Designing a minibinder against an archaeal RNA polymerase subunit

The target is DNA-directed RNA polymerase subunit K from a Candidatus Bathyarchaeota archaeon.

Target sequence: MALKKRISDNHVVIGPPHLTRYEYETLVAIRAIQIAYGAPAFLSKDELKMIDSSNPIQIAKMEISKKKVPLTICRYLPTGEYQLIPLAWLEVLDE

Starting binder: DVDFFYSAVFFYFDSGGNRLFFVEMDADDDGDKPTPNPTVEVPGLSPEEKKKLKEILDKLLGAAKSDKLLRHVLKAMLDQIDESDED

Computed backbone of the complex, before any changes:
Amino acid sequence: MALKKRISDNHVVIGPPHLTRYEYETLVAIRAIQIAYGAPAFLSKDELKMIDSSNPIQIAKMEISKKKVPLTICRYLPTGEYQLIPLAWLEVLDE
Amino acid sequence: DVDFFYSAVFFYFDSGGNRLFFVEMDADDDGDKPTPNPTVEVPGLSPEEKKKLKEILDKLLGAAKSDKLLRHVLKAMLDQIDESDED
Repeated sequence: MALKKRISDNHVVIGPPHLTRYEYETLVAIRAIQIAYGAPAFLSKDELKMIDSSNPIQIAKMEISKKKVPLTICRYLPTGEYQLIPLAWLEVLDE
Repeated sequence: DVDFFYSAVFFYFDSGGNRLFFVEMDADDDGDKPTPNPTVEVPGLSPEEKKKLKEILDKLLGAAKSDKLLRHVLKAMLDQIDESDED
């Protein structure tokens, strides 16, 4: 991995304007790990009542779907160009 | 021969100190069953922290139930952390 040049635009340049399926599942996994380690959820008490809040996967899925968690992804090209994209810029197409 | 893009996620754990996870994956979502192959890098974790992470991943695999793609990602992470235990 050789990240060389950051793209600093105010919109998604690398890849589609939505979270890809693998990106979504990986973010769910990572966030679920953080919650299981002891990180606080970014969901209200009412939101937590709507899910099984003992299951970090359900918490993670709701957080990502509602864009309540400050996650950033890095998309990069084989040339080393990369873009840091906040989750807020991406559509979440899966439910 | 990939002219697509790759995705990586960087994140920190406050409860375990400042840890940087790096997860790299092929972000191509073409619809056939490409095998996602995340590369997990967990620098600076002690053997105790790795053991805890493996326990968490094992529990999450159980909680994922029939979600095949999520289970695949979790298994790949677990396998890569197991490999990092070698001297």

Every structure and outcome here is a model's prediction, and none comes from an experiment.

Q: Is predicted binding tighter or looser after the binder mutations Phe5Arg/Phe13Leu/Ala27Ile/Pro36Ala? Phe5 rests on the target's Ile14, Gly15, Pro16 and Arg75, and Phe13 on its Ile33 and Tyr37. The other two have no steady partner.

A: Neither, really, so the starting binder remains the best design so far. Arg5 leaves its patch, Leu13 keeps only Tyr37, and Ile27 reaches target Thr20. The lost contacts may be dispensable, or offset by gains.

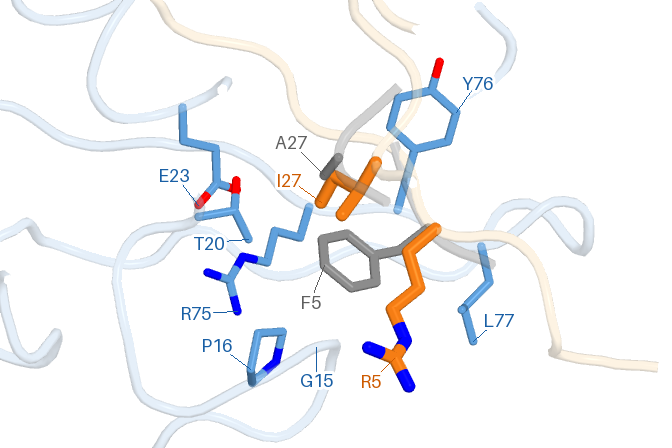
Phe5Arg and Ala27Ile near target Pro16, Thr20 and Arg75, with old side chains gray, new ones orange and target residues blue. Only one of the repeated predictions is pictured each time, with dashes for its possible hydrogen bonds; only those that persist from model to model count as bonds in the text.

Q: Evaluate Tyr6Ile/Ser7Lys/Met25Arg/Asp29Trp: better binder, worse binder or equivalent? Tyr6 pairs backbones with target Tyr76, while Ser7 hydrogen-bonds to target Glu23 and Asp29 to the backbone of target Arg21.

A: Equivalent, by prediction. The binder shifts and loses those bonds, while Lys7 settles against Tyr76 and Arg25 against target Tyr22. The new packing may compensate.

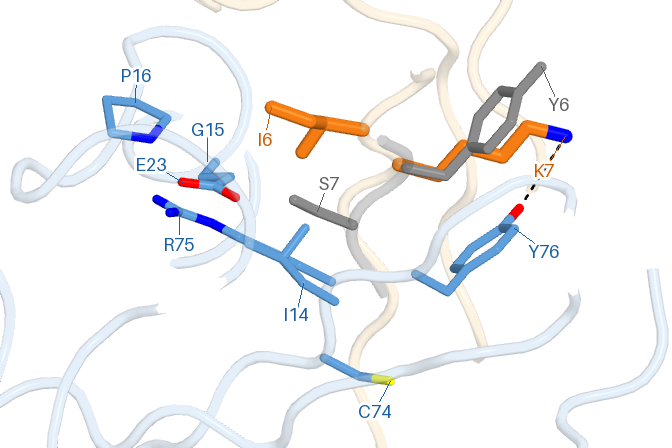
Ser7Lys and Tyr6Ile near target Glu23 and Tyr76.

Q: Does Tyr6Phe/Met25Lys/Ile56Asp/Leu60Ile strengthen predicted binding? On the binder's first helix, Ile56 contacts target Ile33, Ala36 and Tyr37, and Leu60 contacts target Ala32, Ile33, Pro56 and Ile57.

A: No, predicted binding gets much weaker, and the model cannot place the binder reliably. Asp56 is the likeliest cause, since pressing a charge against a greasy surface strips away its water with little in return.

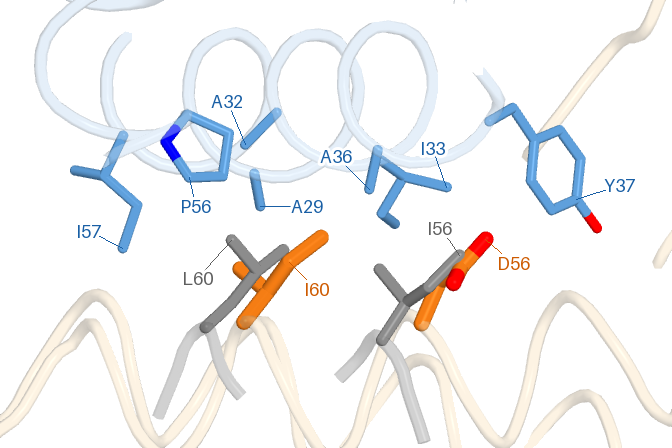
Leu60Ile and Ile56Asp near target Ala32, Ile33 and Tyr37.

Q: Does Phe11Leu/Ala64Arg/Asp67Arg/Leu74Tyr help or hurt? Phe11 covers target Ile30 and Gln34, Ala64 grazes target Ile57, Asp67 forms a salt bridge with target Lys61, and Leu74 sits on target Ala29.

A: It hurts badly in the prediction, leaving no trustworthy pose. Arg67 would face a like charge and Tyr74 may be too bulky, but the causes cannot be separated.

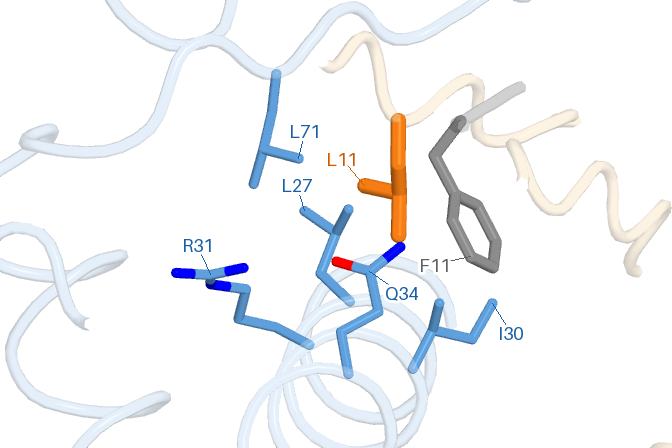
Phe11Leu near target Ile30 and Gln34.

Q: True or false: Phe5Leu/Val9Met/Phe22Trp/Glu24Tyr would cost the binder some of its predicted binding. Phe5 covers the target's Ile14 to Pro16 loop, and Val9, on the first strand, touches target Leu27 and Ile30.

A: False; predicted binding is retained. The binder shifts, Met9 pairs backbones with target Cys74, and Tyr6 takes over the loop from position 5. The strand seems able to slide into another workable alignment.

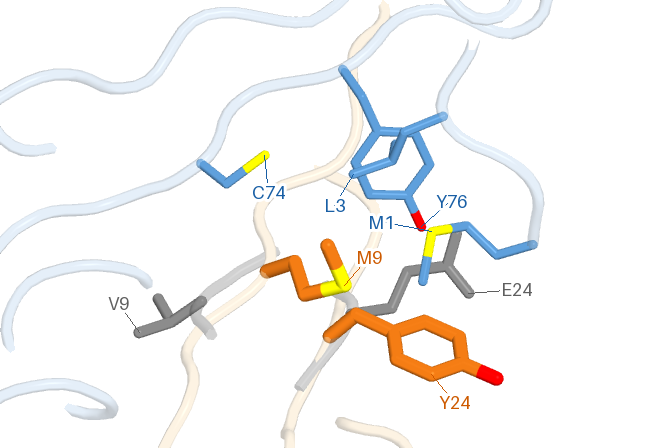
Val9Met and Glu24Tyr near target Cys74 and Tyr76, with the old binder laid onto the new pose.

Q: Is Phe22Ala/Lys33Leu/Lys52Arg/Leu53Lys predicted to be the better binder? Lys33 brushes target Tyr22, Lys52 leans on target Tyr37, and Leu53 contacts target Ile33.

A: No, it is predicted worse. The pose moves, and both Arg52 and Lys53 lie against Tyr37. Losing leucine's hydrophobic contact with Ile33 may matter, and Ala22 could weaken the binder's own fold.

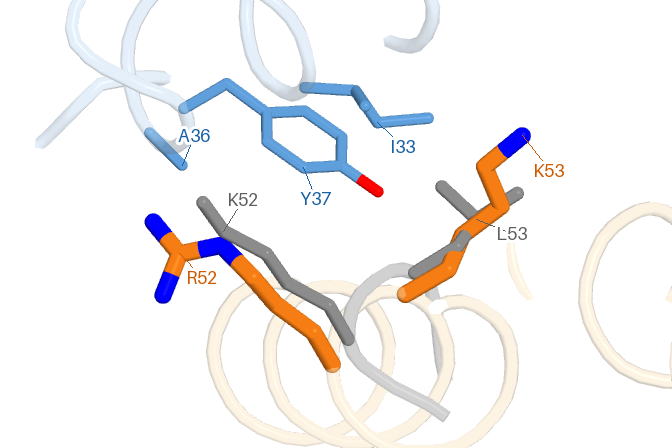
Lys52Arg and Leu53Lys near target Ile33 and Tyr37.

Q: Tighter or looser after Phe13His/Asp29Asn/Ile56Val/Leu74Thr? Phe13 and Ile56 both contact target Ile33 and Tyr37, Asp29 bonds to target Arg21, and Leu74 meets target Ala29.

A: Much looser, the model predicts. His13 loses Ile33, Asn29 loses Arg21, Val56 misses target Ala36, and Thr74 hardly reaches Ala29. The first two contacts were given up earlier without harm, so thinner packing from the binder's helices is the stronger suspect.

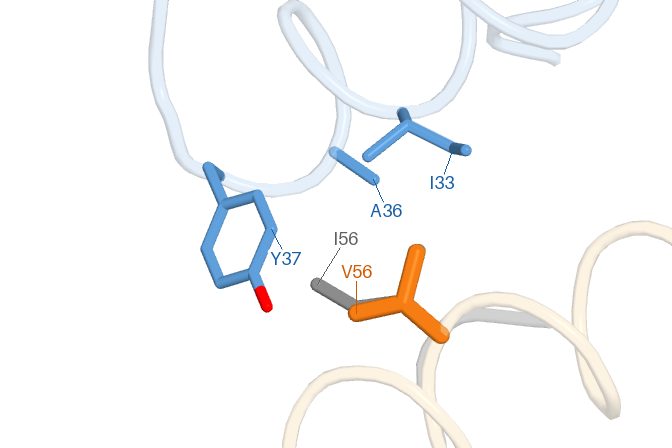
Ile56Val near target Ile33, Ala36 and Tyr37.

Q: Is Tyr6Thr/Ser15Gln/Ala27Val/Asp67Glu better, worse or equivalent? Tyr6 lies against target Tyr76 and Pro78, Ser15 skims target Tyr37, and Asp67 pairs with target Lys61.

A: The prediction is equivalent. Thr6 loses Pro78 but keeps the backbone bond to Tyr76, which needs no particular side chain. Glu67 preserves both the negative charge and the salt bridge.

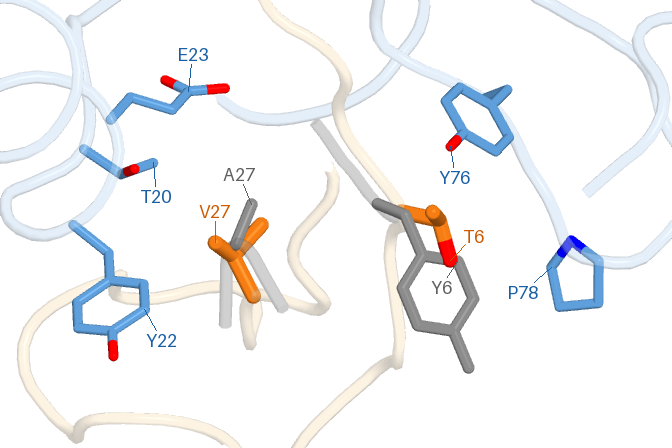
Tyr6Thr and Ala27Val near target Tyr76, Thr20 and Tyr22.

Q: Does Phe13Leu/Asp29Ala/Leu53Phe/Leu60Tyr strengthen binding? Phe13, Leu53 and Leu60 all touch target Ile33, and Asp29 touches target Arg21.

A: No, predicted binding falls sharply, and no dependable pose emerges. Positions 13 and 29 have accepted changes before, which suggests that the two new rings overcrowd the helix contact.

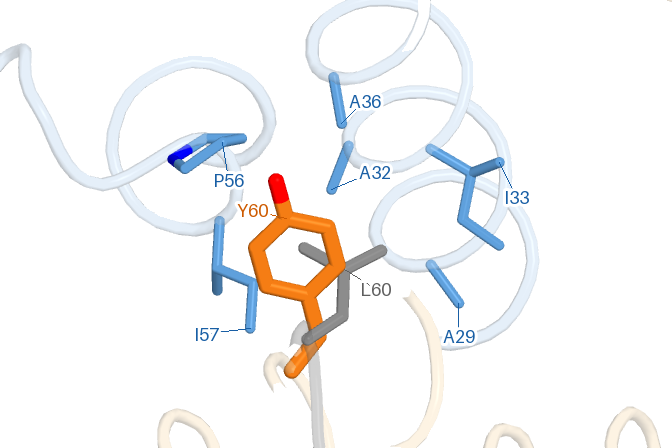
Leu60Tyr near target Ala32, Ile33, Pro56 and Ile57.

Q: Does Phe5Leu/Tyr6Lys/Pro34Ala/Val73Ile help or hurt? Phe5 sits by target Pro16, Tyr6 by target Tyr76 and Pro34 by target Tyr22, while Val73 only grazes target Glu25, Thr26 and Ala29.

A: Neither, according to the model. Leu5 makes faint contact and Ala34 lets go, but Lys6 keeps the backbone pairing and the longer Ile73 settles on Glu25 and Thr26. Small gains and losses may cancel.

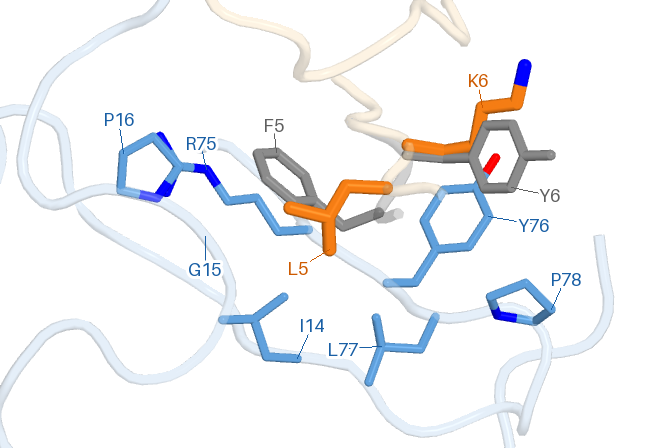
Phe5Leu and Tyr6Lys near target Pro16 and Tyr76.

Q: True or false: Ala8Ser/Phe10Glu/Pro36Ala/Glu49Asp would cost some binding. Ala8 pairs backbones with target Cys74, Phe10 brushes target Thr72, and the others have no lasting contact.

A: False; computed binding holds level. Ser8 keeps the pairing, Glu10 has no steady partner, and hydrogen bonds appear from Ala36 to target Tyr22 and Asp49 to target Tyr37. Such bonds may add little where water competes for them.

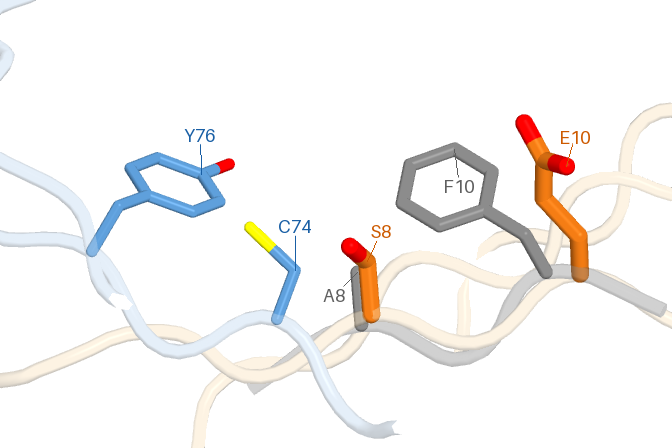
Ala8Ser and Phe10Glu near target Cys74 and Tyr76.

Q: Is Phe21Tyr/Phe22Trp/Asp67Phe/Leu69Thr predicted to bind better? Neither phenylalanine steadily touches the target, Asp67 bridges to its Lys61, and Leu69 lies across its Arg21, Tyr22 and Glu25.

A: No, it is predicted far worse. The binder shifts, Phe67 cannot form the salt bridge, and Thr69 loses Arg21. Both changes plausibly loosen the start of the binder's second helix.

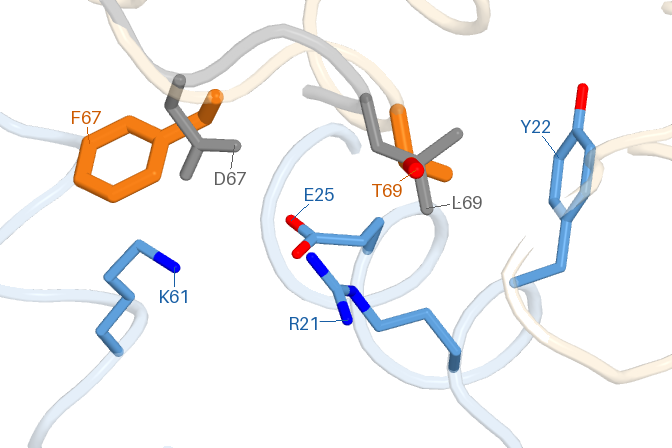
Leu69Thr and Asp67Phe near target Arg21, Glu25 and Lys61.

Q: Tighter or looser after Phe5Gln/Phe11Leu/Leu57Pro/Leu70Phe? Phe5 contacts target Pro16, Phe11 target Ile30, and Leu57 target Ile33. Leu70 fits against the target's Val28, Ala29 and Ile57.

A: Far looser in the model, with no credible placement. Proline lacks the backbone NH that a helix needs, so Pro57 probably distorts the first helix. Phe11Leu has also now appeared in two heavy losses.

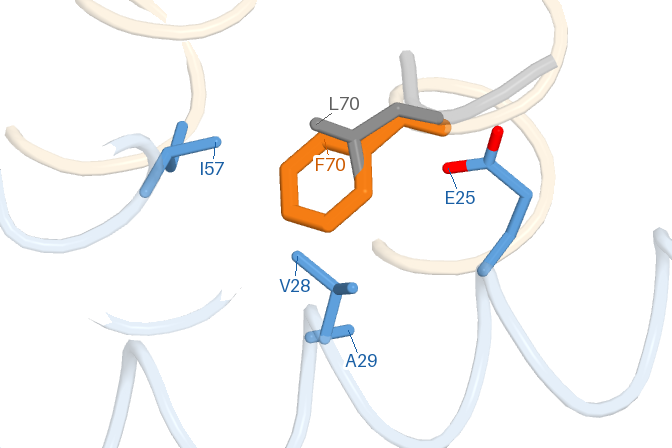
Leu70Phe near target Val28, Ala29 and Ile57.

Q: Evaluate Phe21Val/Ala27Ile/Leu69Val/Met77Ile: better, worse or equivalent? Leu69 spans target Arg21, Tyr22 and Glu25, and Met77 touches target Ala29.

A: Equivalent, as computed. Val69 keeps the same partners, while Ile77 makes only light contact. Valine resembles threonine in shape, so position 69 may need hydrophobic character more than length, though neither was tried alone.

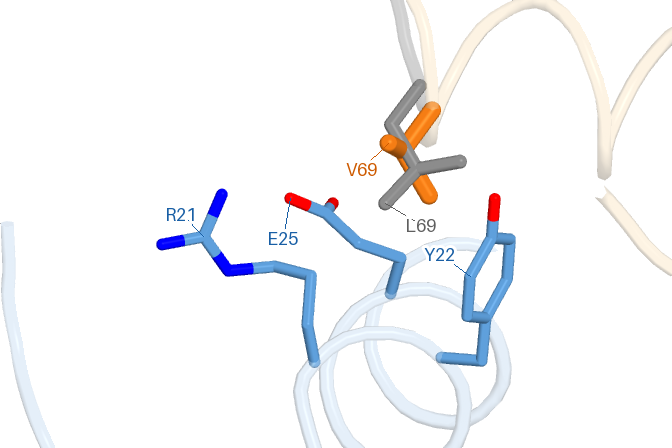
Leu69Val near target Arg21, Tyr22 and Glu25.

Q: Does Ala8Glu/Val23Ile/Lys52Arg/Leu60Phe strengthen binding? Ala8 pairs with target Cys74, Lys52 rests on target Tyr37, and Leu60 nestles among target Ala32, Ile33, Pro56 and Ile57.

A: No, predicted binding gets weaker. Glu8 keeps its pairing and Phe60 adds target Ala36, but binder Leu70 and Leu74 lose their hold on target Ala29. The larger ring may prop the second helix away.

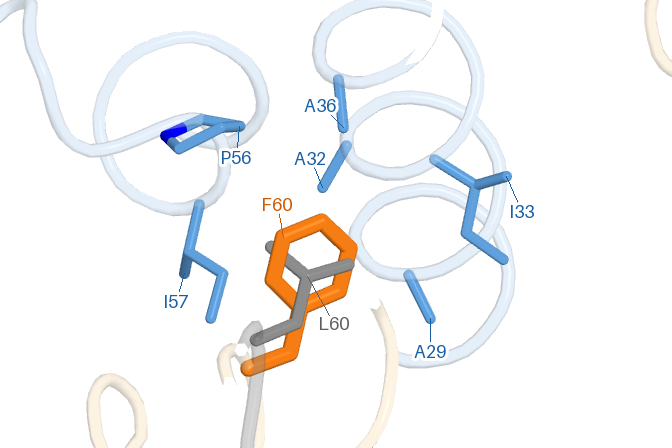
Leu60Phe near target Ala29, Ile33 and Ala36.

Q: Does Phe5Arg/Phe10His/Asp67Met/Leu70Gln help or hurt? Phe5 covers target Pro16, Phe10 skims target Thr72, Asp67 pairs with target Lys61, and Leu70 contacts target Val28, Ala29 and Ile57.

A: It is predicted to hurt greatly. His10 gains a backbone bond to Thr72, but Met67 gives up the salt bridge. Gln70 bonds to the backbone of target Glu25 and loses Ala29 and Ile57. New hydrogen bonds seem a poor trade for the charge pair and hydrophobic packing.

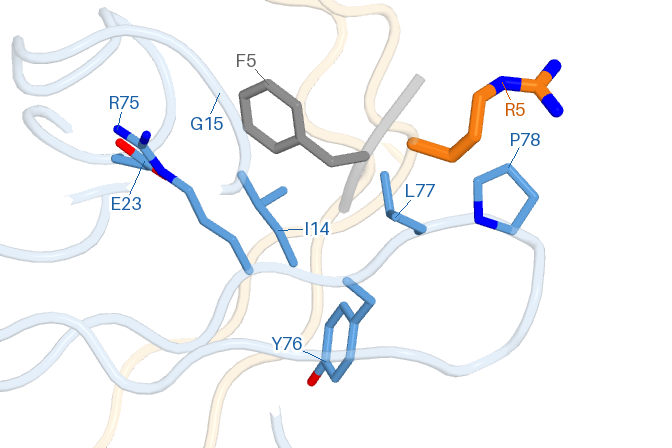
Phe5Arg near target Ile14, Arg75 and Pro78.

Q: True or false: Phe4Arg/Val9Phe/Met25Leu/Asp67Glu would cost some binding. Phe4 grazes target Leu77 and Pro78, Val9 touches target Leu27 and Ile30, Met25 has no steady partner, and Asp67 pairs with target Lys61.

A: False; it gains predicted binding and becomes the best design so far, so all these mutations carry forward. Phe9 extends its reach to target Glu23, Thr26 and Ile73, and Leu25 lands on target Tyr22 and Thr26. Arg4 and Glu67 behave like their predecessors. Filling spare room along the target's helix is the likely benefit, though no mutation is isolated.

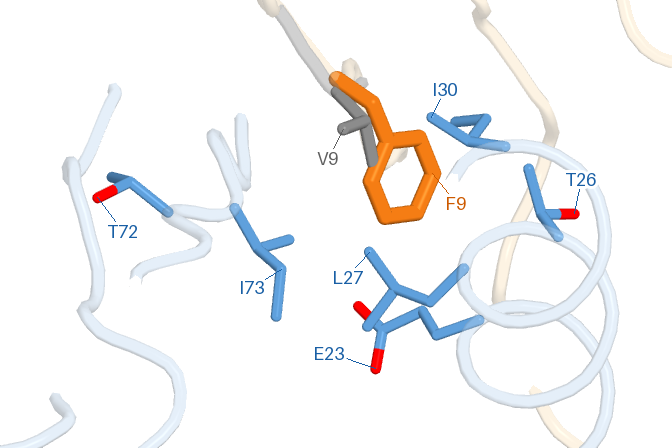
Val9Phe near target Thr26, Leu27, Ile30 and Ile73.

Q: Is Phe13Leu/Ala27Val/Asp28Val/Asp29Glu predicted to improve on that design? Phe13 contacts target Ile33 and Tyr37, Ala27 now bonds through its backbone to target Thr20, Asp28 brushes target Tyr22, and Asp29 rests on target Arg21.

A: No, it is predicted comparable and is set aside. Leu13 keeps Tyr37, both valines lack steady contacts, and Glu29 just skims Thr20. This binder loop appears to contribute little.

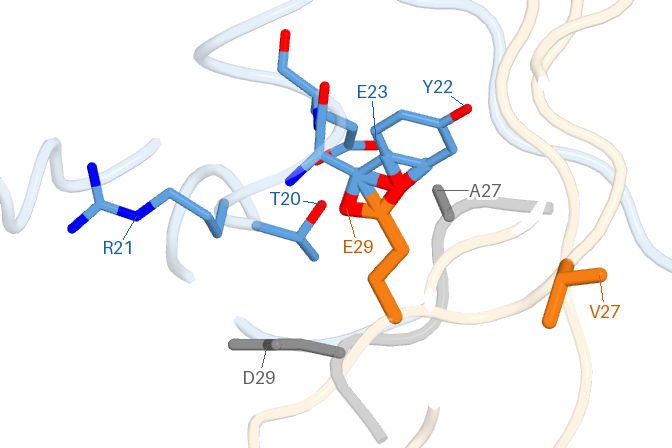
Asp29Glu and Ala27Val near target Thr20, Arg21 and Glu23.

Q: Is predicted binding tighter or looser after Tyr6Phe/Phe13Leu/Phe22Met/Lys52Leu? Tyr6 pairs with target Tyr76, Phe22 now touches target Met1, and Phe13 and Lys52 both meet target Tyr37.

A: Tighter, and these mutations are kept. Phe6 holds the pairing and picks up target Pro78, Met22 stays on Met1, and Leu13 and Leu52 lie against Tyr37. Leucine may suit that ring better than lysine does, but the contacts change too little to explain the gain.

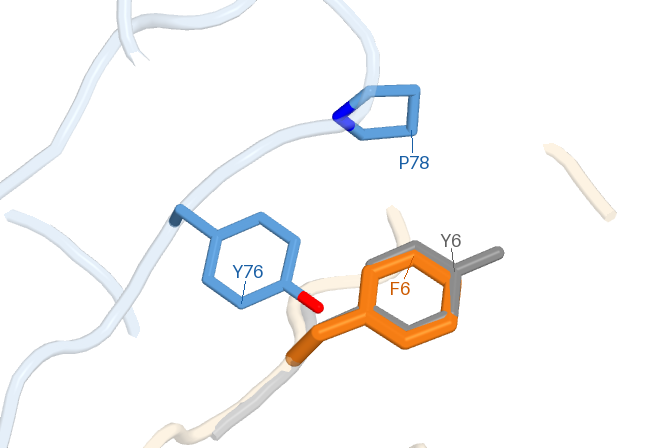
Tyr6Phe near target Tyr76 and Pro78.

The best design overall is Phe4Arg/Tyr6Phe/Val9Phe/Phe13Leu/Phe22Met/Met25Leu/Lys52Leu/Asp67Glu, predicted to bind far better than the start, with a confidently modelled interface.

Final binder: DVDRFFSAFFFYLDSGGNRLFMVELDADDDGDKPTPNPTVEVPGLSPEEKKLLKEILDKLLGAAKSEKLLRHVLKAMLDQIDESDED

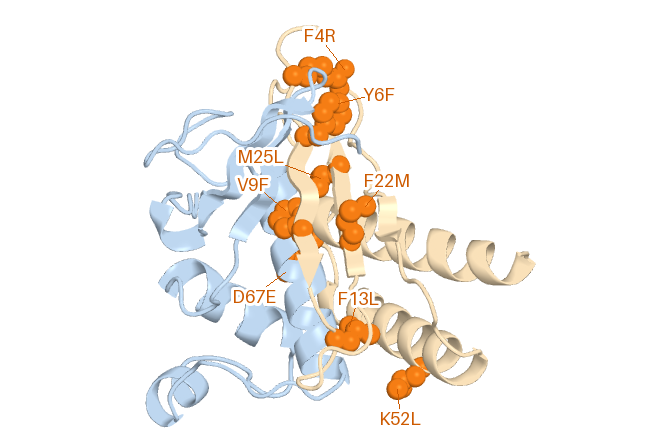
The whole final complex, with the target pale blue, the binder pale orange and side chains that differ from the start as orange spheres.

The predictions favor a binder that covers the target's helix from Tyr22 to Tyr37 with close-fitting hydrophobic side chains. Binder Ile56, Leu57 and Leu60 cover the stretch from Ala32 to Tyr37, while Leu70 and Leu74 cover Ala29. Every mutant that alters these or Leu53 fares worse, though always alongside other changes. The best design also has phenylalanines at 9 and 11 over target Ile30, and leucines at 25 by target Tyr22 and at 13 and 52 by target Tyr37.

They also favor backbone pairing of binder positions 6 and 8 with target Tyr76 and Cys74, where side chains can vary. Position 67 does best with an acid facing target Lys61, and 69 with leucine or valine. The changes to avoid are charged or polar groups in the hydrophobic helix contacts, proline within a helix, and rings in place of the snug leucines there.